# Designing a minibinder against a ubiquinone-binding protein

A proline sits at the start of a helix in the target, a ubiquinone-binding protein from Gammaproteobacteria. That helix, with neighbouring strands and loops, forms the site for a 71-residue minibinder. All structures and outcomes here come from computation, not from binding experiments.

Target sequence: MTTRIQRSALLPYPAQALYDLVNDVARYPEFLPWCSKAEVMEVSETHMRAALTVAKGGASQRFVTLNGLRGGERIEMQLQEGPFTQLHGIWDFKALNEKACKISLDLSFDYSGPLVKATLGPLFNQAANTLVDAFCQRAKELHG

Starting binder: FSEAELLDFMARNMNVFMQLDKYAIAGDRESAVSLFRRFVRENGVSPELARALLDFMVGKRAEHRRVLGNQ

The predicted pose of the binder on its target:
Amino acid sequence: MTTRIQRSALLPYPAQALYDLVNDVARYPEFLPWCSKAEVMEVSETHMRAALTVAKGGASQRFVTLNGLRGGERIEMQLQEGPFTQLHGIWDFKALNEKACKISLDLSFDYSGPLVKATLGPLFNQAANTLVDAFCQRAKELHG
Amino acid sequence: FSEAELLDFMARNMNVFMQLDKYAIAGDRESAVSLFRRFVRENGVSPELARALLDFMVGKRAEHRRVLGNQ
Repeated sequence: MTTRIQRSALLPYPAQALYDLVNDVARYPEFLPWCSKAEVMEVSETHMRAALTVAKGGASQRFVTLNGLRGGERIEMQLQEGPFTQLHGIWDFKALNEKACKISLDLSFDYSGPLVKATLGPLFNQAANTLVDAFCQRAKELHG
Repeated sequence: FSEAELLDFMARNMNVFMQLDKYAIAGDRESAVSLFRRFVRENGVSPELARALLDFMVGKRAEHRRVLGNQ
């Protein structure tokens, strides 16, 4: 059964600033409590391979995505490695004007099996459901 | 052992239980049994905990099939 998260928020910051915040994967452990480690493995103008470690208490799991990048506009994430049969996500950054942006996340994933779902499901579901709010809070901390 | 205790134990050893899921989905019972026995031996898992884990895994797979309607 597919888990799907669709969230959006209107923020009083330029689209590029919000894109840069979301694409600065190496900083995720600073403000995402579920993220204990983040590594940018490869990056160019059009793609990024990144590994994230999701952790809470004694439980942790690493996953790797290959992200397609359209600077200032969109980040498309696809699973490379991890406890899912598929994971796909799209961040959109729609400029409303030069000082405001609508950010949107459309994220879907299927756990690789019933034991993975039972053990990691609450952790990954919580991480996914809080993600947009966490970036909104971080944007406020960084930009006022 | 409670369900929460078993889930917590499995989460702390998730790479093994991910591989057990893969073997079960592939129908590779011999590899699943071998992996689980090795894990129990190498980590000093008590006989009581090992039995509880086995019963839990069988039950979760049966629940999963019933929810999905894979008959």

The proline is the target's Pro114, followed along the helix by Leu115, Val116, Ala118, Thr119 and Leu120. The binder meets this surface mainly with its first helix, joined by its third and fourth. Each candidate is made from the baseline, the best design so far, and compared with it. Substitutions always refer to the binder.

## Ala26Glu

What happens when Ala26, in the first helix, becomes glutamate?

Result: Predicted binding is essentially unchanged. Neither side chain makes a lasting contact with the target, so the added charge apparently has little to act on. The baseline stays.

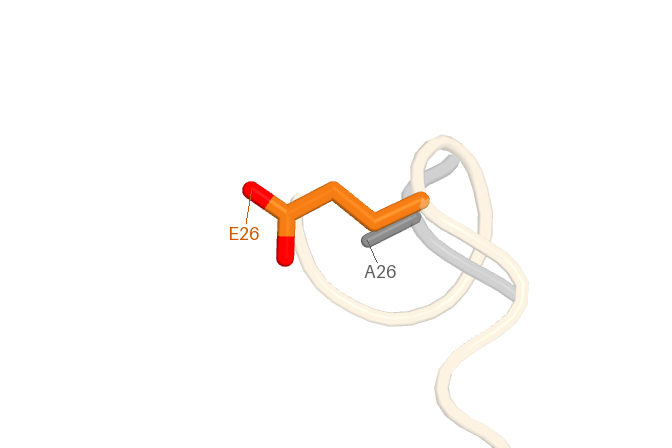
Ala26Glu, with the old side chain gray and the new one orange; target residues, blue in these close-ups, are too distant to appear here. In every panel, a dashed line is a polar contact in that particular model; some don't hold up in repeat predictions, and the text doesn't count them.

## Lys60Asn

How does asparagine compare with Lys60 in the third helix?

Result: The substitution is predicted to strengthen binding. Lysine lies against the target's Ala118, whereas asparagine meets Pro114 and Leu115, and the binder's Phe56 now reaches Leu115 and Ala118. The shorter, uncharged side chain may let this helix settle closer to a nonpolar surface. This candidate becomes the baseline.

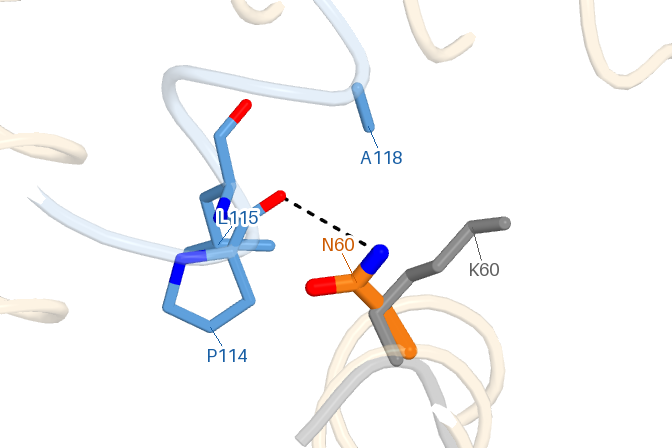
Lys60Asn beside the target's Pro114, Leu115 and Ala118.

## Leu7Phe and Met18Ile

What follows from putting phenylalanine at 7 and isoleucine at 18, both in the first helix?

Result: Together they are predicted to weaken binding greatly. In the baseline, Leu7 rests on the target's Ala118 and Thr119, and Met18 on Pro83 and Val116. The candidate has no reliably modelled position on the target. A bulky ring or a stiffer, branched side chain could spoil the fit, but their effects cannot be separated. Neither is kept.

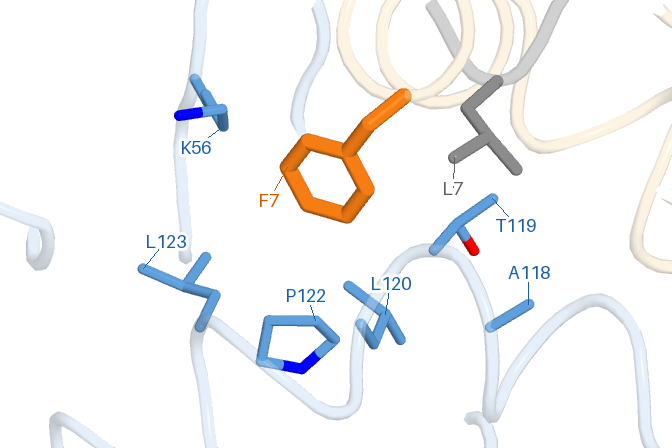
Leu7Phe with nearby target residues, including Ala118, Thr119 and Leu120.

## Arg61Phe

What does phenylalanine do in place of Arg61, in the loop after the third helix?

Result: This change is predicted to strengthen binding. Arginine has no consistent partner on the target, while phenylalanine lies against Pro114 and Leu115, although the binder's Asn60 gives up its contact with Pro114. Aromatic rings pair well with proline and leucine, and covering them probably accounts for the gain. Phe61 joins the baseline.

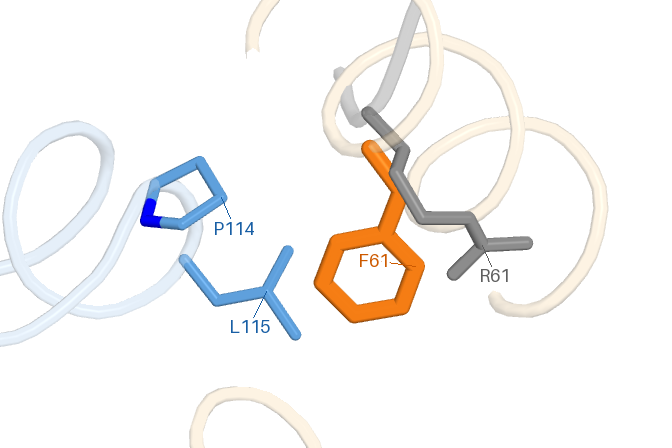
Arg61Phe beside the target's Pro114 and Leu115.

## Asp21Lys

What if the charge of Asp21, in the first helix, is reversed?

Result: Lysine is predicted to weaken binding sharply. Aspartate nestles against the target's Gly113, Pro114 and Leu115 and hydrogen-bonds to the backbone of Leu115 and Val116. With lysine, no dependable complex emerges. The first turn of a helix exposes backbone NH groups and a partial positive charge, which suit a carboxylate. Lysine probably fails because it cannot accept those bonds. Asp21 stays.

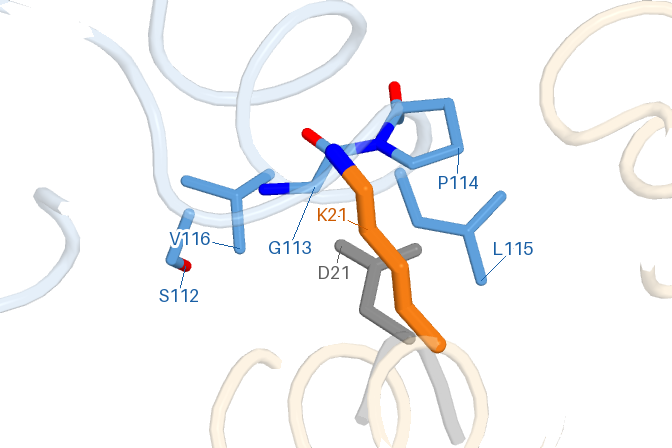
Asp21Lys laid onto the baseline's pose, near the target's Gly113, Pro114, Leu115 and Val116.

## Asp21Tyr

How does tyrosine fare at the same position?

Result: It too is predicted to weaken binding greatly, and the binder's placement becomes uncertain. Tyrosine has a hydroxyl, but on a large, uncharged ring that seems unable to reproduce aspartate's close bonds to the target backbone. The baseline is retained.

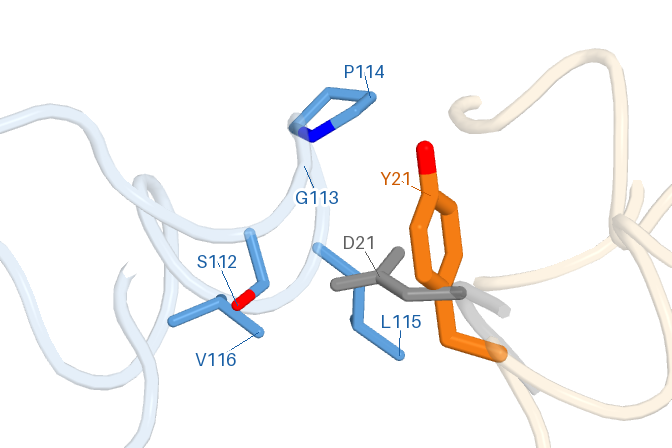
Asp21Tyr near the target's Gly113, Pro114, Leu115 and Val116.

## Leu7Glu

What is the effect of glutamate in place of Leu7?

Result: The substitution is predicted to weaken binding. Leucine covers the target's Ala118 and Thr119, but glutamate reaches only Thr119, and the binder's Asn60 loses touch with Leu115. A charged group is likely a poor match for the methyl groups on this face of the target helix. Leu7 remains.

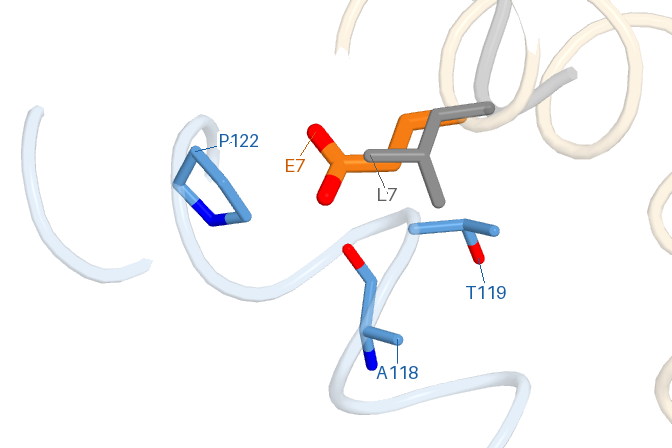
Leu7Glu with the target's Ala118, Thr119 and Pro122.

## Arg12His and Met14Ala

What comes of pairing histidine at 12 with alanine at 14 in the first helix?

Result: The pair is predicted to weaken binding. Unlike Arg12, which has no stable contact in this baseline, histidine meets the target's Gly58 and Ala59 and hydrogen-bonds to the Gly58 backbone. However, Met14 sits against Val116 and Leu120, while alanine only grazes Gln61 and Leu120. The binder's Asn60 also leaves Leu115. Lost hydrophobic packing may outweigh the new bond, though neither substitution is tested alone. Both are dropped.

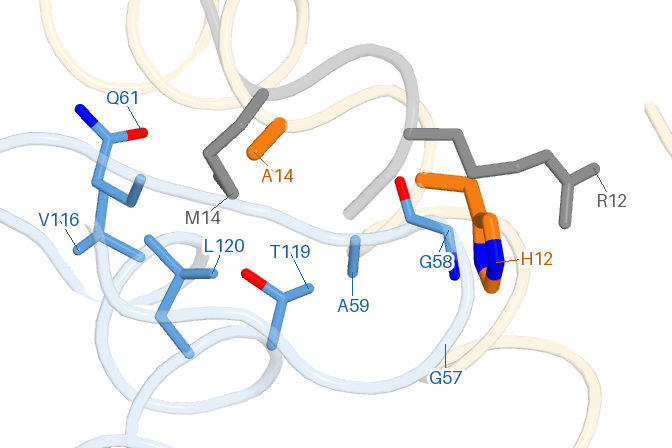
Arg12His and Met14Ala with target residues including Gly58, Ala59, Val116 and Leu120.

## Met57Gln

What happens when glutamine replaces Met57 in the third helix?

Result: The change is predicted to weaken binding severely. Methionine presses against the target's Leu115, and with glutamine the binder finds no convincing position. The side chains are similar in length, so the likely problem is a polar amide where a nonpolar group is needed. The baseline stands.

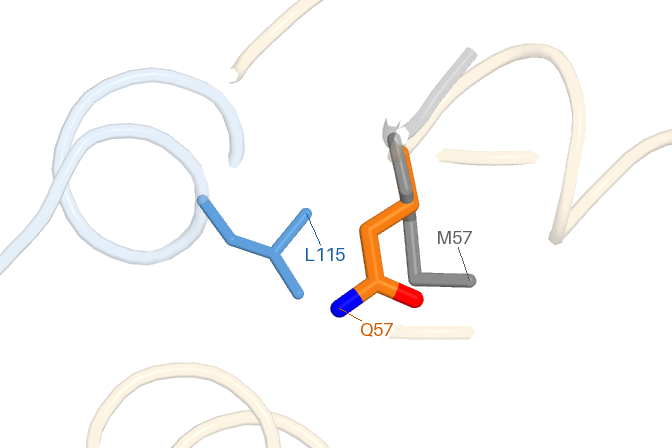
Met57Gln beside the target's Leu115.

## Ile25Glu

How does the design respond to glutamate at Ile25, in the first helix?

Result: This candidate is predicted to weaken binding by a wide margin. Isoleucine only brushes the target's Ser112, Gly113 and Pro114. Glutamate makes no lasting contact, and the binder's Asn60 slips off Leu115. These small changes do not explain so large a loss, though repulsion from the binder's own Asp21, one turn away, is a possibility. Ile25 is kept.

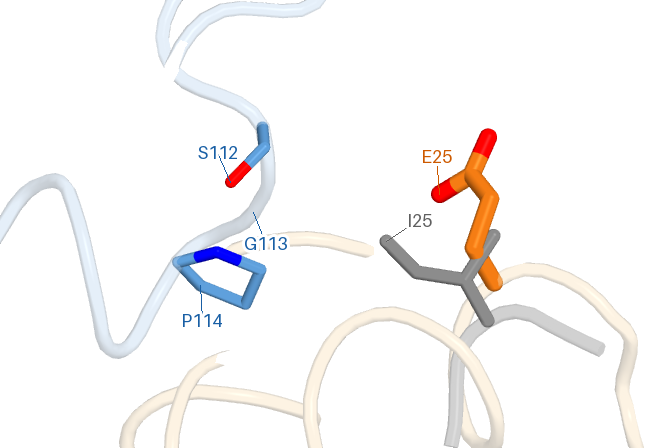
Ile25Glu near the target's Ser112, Gly113 and Pro114.

## Ala11Phe and His64Tyr

What do phenylalanine at 11, in the first helix, and tyrosine at 64, in the fourth, do together?

Result: They are predicted to strengthen binding. Ala11 touches only the target's Ala59, whereas phenylalanine spans Lys56, Ala59, Thr119 and Leu120, bridging strand and helix. Tyrosine keeps histidine's contact with Pro114 and adds Leu115.

Elsewhere, the binder's Met14 gains Gln61 and its Ile25 settles on Pro114, while Phe56 leaves Ala118 and Asn60 leaves Leu115. Broader nonpolar coverage is a plausible cause of the improvement, but neither ring can be credited alone. Both enter the baseline.

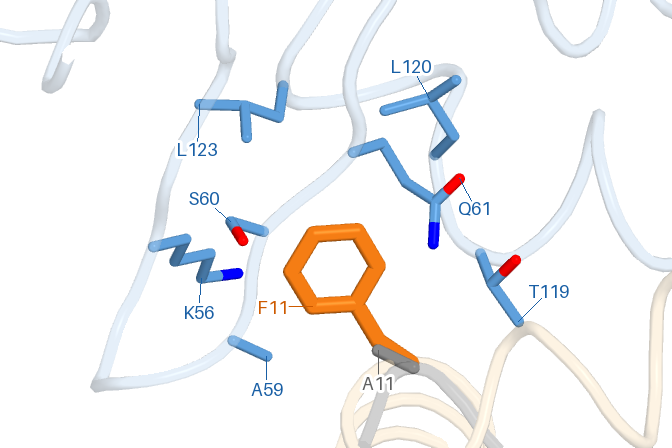
Ala11Phe among target residues including Lys56, Ala59, Thr119 and Leu120.

## Met18Arg and Asp21Gln

How do arginine at 18 and glutamine at 21 compare with the baseline?

Result: The combination is predicted to weaken binding drastically, leaving the binder without a trustworthy placement. Arginine brings a charge where Met18 lies against the target's nonpolar Pro83 and Val116. Glutamine can accept hydrogen bonds, but it is longer than Asp21 and neutral, so it may serve the backbone of Leu115 and Val116 poorly. Either could be responsible, and neither is carried forward.

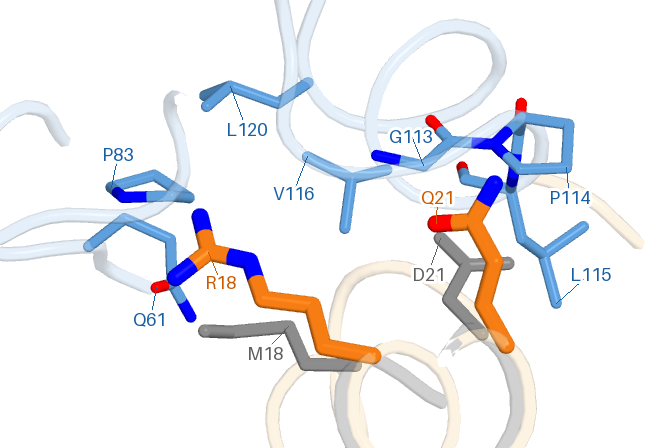
Met18Arg and Asp21Gln laid onto the baseline's pose, near the target's Pro83, Leu115 and Val116.

## Asp8Thr

What changes with threonine in place of Asp8, in the first helix?

Result: Predicted binding stays about level. Aspartate only skims the target's Lys56, and threonine has no regular partner. The binder's Phe11 picks up the target's Ser60, while both Phe11 and Met14 lose Thr119. Any attraction between Asp8 and Lys56 appears to matter little. The substitution is not adopted.

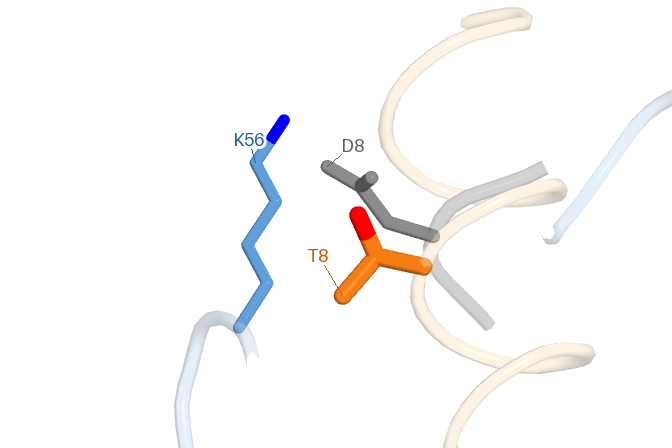
Asp8Thr near the target's Lys56.

## Met10Tyr

What does tyrosine do at Met10, in the first helix?

Result: It is predicted to weaken binding greatly. Methionine touches the target's Leu115, and tyrosine keeps that contact and adds Thr119. The binder's Phe11 also gains Gln61, its Phe61 gains Ala118, and its Glu63 closes on Pro114. These added contacts do not explain the loss; the rigid ring may strain a space that flexible methionine fits. Met10 stays.

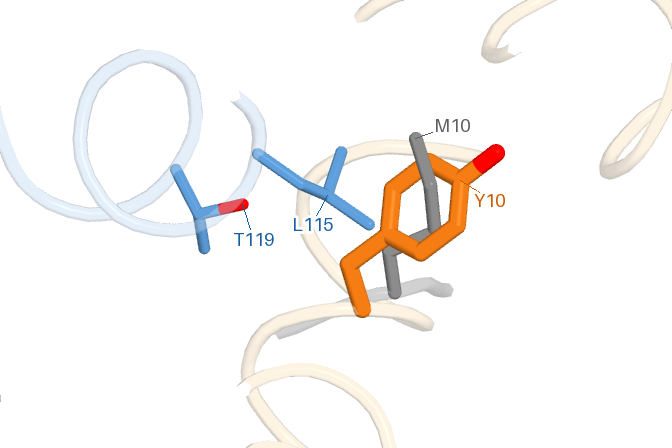
Met10Tyr beside the target's Leu115 and Thr119.

## Asp8Asn and Phe17Tyr

What follows from asparagine at 8 and tyrosine at 17, both in the first helix?

Result: The pair is predicted to leave binding much as it is. Asparagine loses aspartate's faint contact with the target's Lys56, and tyrosine rests on Leu115 just as phenylalanine does. The binder's Phe11 trades Lys56 and Thr119 for Leu123. Both substitutions largely preserve shape, which may explain the tolerance. The baseline is unchanged.

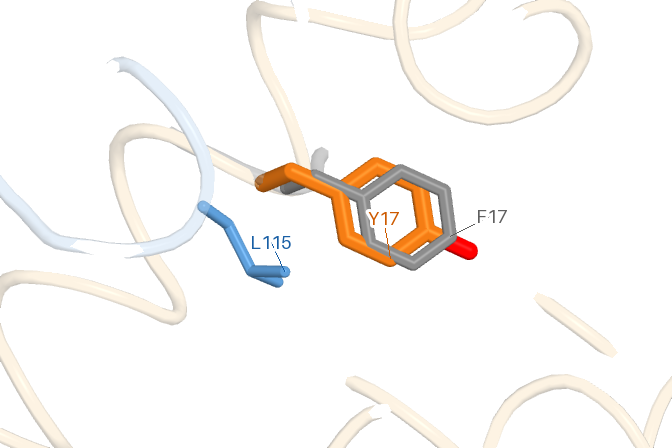
Phe17Tyr beside the target's Leu115.

## Glu63Asp

What happens when Glu63, in the fourth helix, becomes aspartate?

Result: No real difference in binding is predicted. Both acids only graze the target's Pro114, so shortening this peripheral side chain seems to matter little. Glu63 is retained.

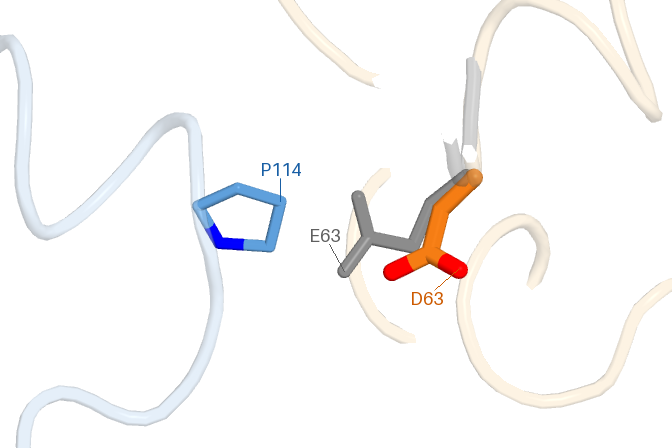
Glu63Asp near the target's Pro114.

## Asp21Lys with Phe11 and Tyr64 present

How does lysine at 21 fare in the current baseline?

Result: Once again it is predicted to weaken binding sharply. Aspartate still bonds to the backbone of the target's Leu115 and Val116, and with lysine no credible complex forms. The added aromatic contacts apparently cannot make up for those bonds. Asp21 remains.

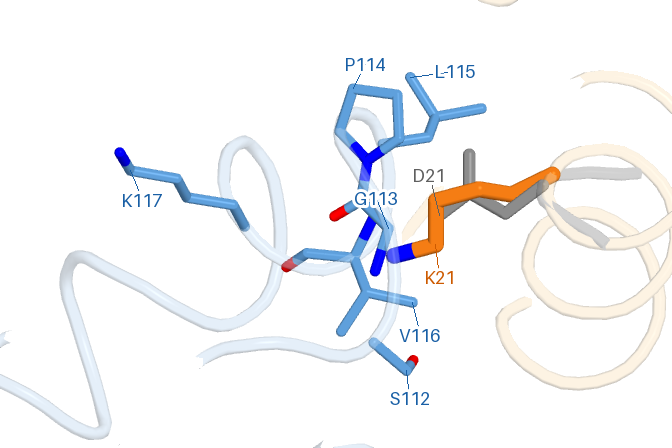
Asp21Lys laid onto the baseline's pose, near the target's Gly113, Pro114, Leu115 and Val116.

## Met57Ile

How does isoleucine compare with Met57?

Result: Predicted binding holds about steady. Isoleucine keeps the contact with the target's Leu115, and the binder's Phe61 gains Ala118. Set beside the glutamine candidate, this suggests that nonpolar character matters more here than exact shape. The baseline keeps Met57.

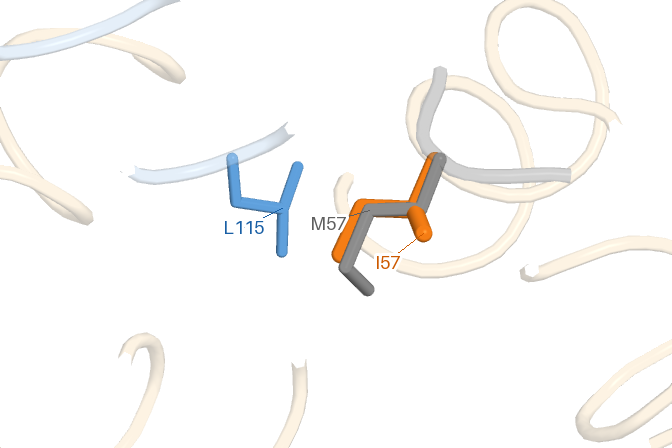
Met57Ile beside the target's Leu115.

## What this target wants from a binder

The best design carries Ala11Phe, Lys60Asn, Arg61Phe and His64Tyr. It is predicted to bind far more strongly than the starting binder, with a confidently modelled interface.

Final binder: FSEAELLDFMFRNMNVFMQLDKYAIAGDRESAVSLFRRFVRENGVSPELARALLDFMVGNFAEYRRVLGNQ

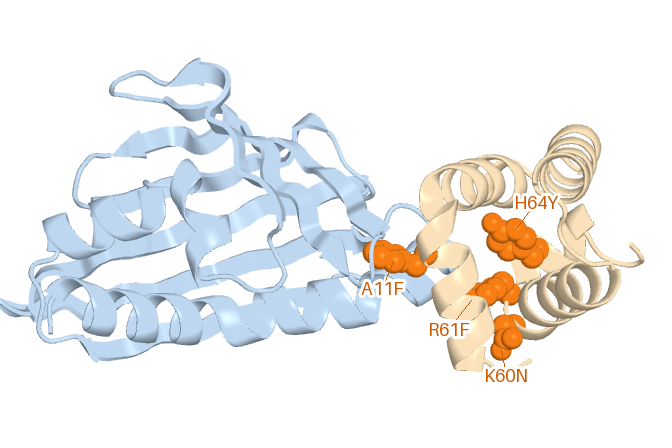
The final complex, with the target pale blue, the binder pale orange and the side chains that differ from the start as orange spheres.

The predictions favor aspartate at binder position 21, bonded to the backbone at the start of the target helix. Around it, they favor nonpolar cover for the target's Pro114 and Leu115, supplied by the binder's Met10, Ile25, methionine or isoleucine at 57, and rings at 17, 61 and 64. Asparagine is preferred to lysine at 60.

Along the binder's first helix, Leu7 meets the target's Ala118, Phe11 and Met14 span strand and helix, and Met18 covers Pro83 and Val116. The evidence for 11, 14, 17, 18 and 64 comes only from paired substitutions. Positions 8, 26 and 63 tolerate the changes tried.

The predictions argue against replacing Asp21, putting glutamate at 7 or 25, or putting glutamine at 57. They also disfavor tyrosine at 10, where more contact comes with much weaker predicted binding.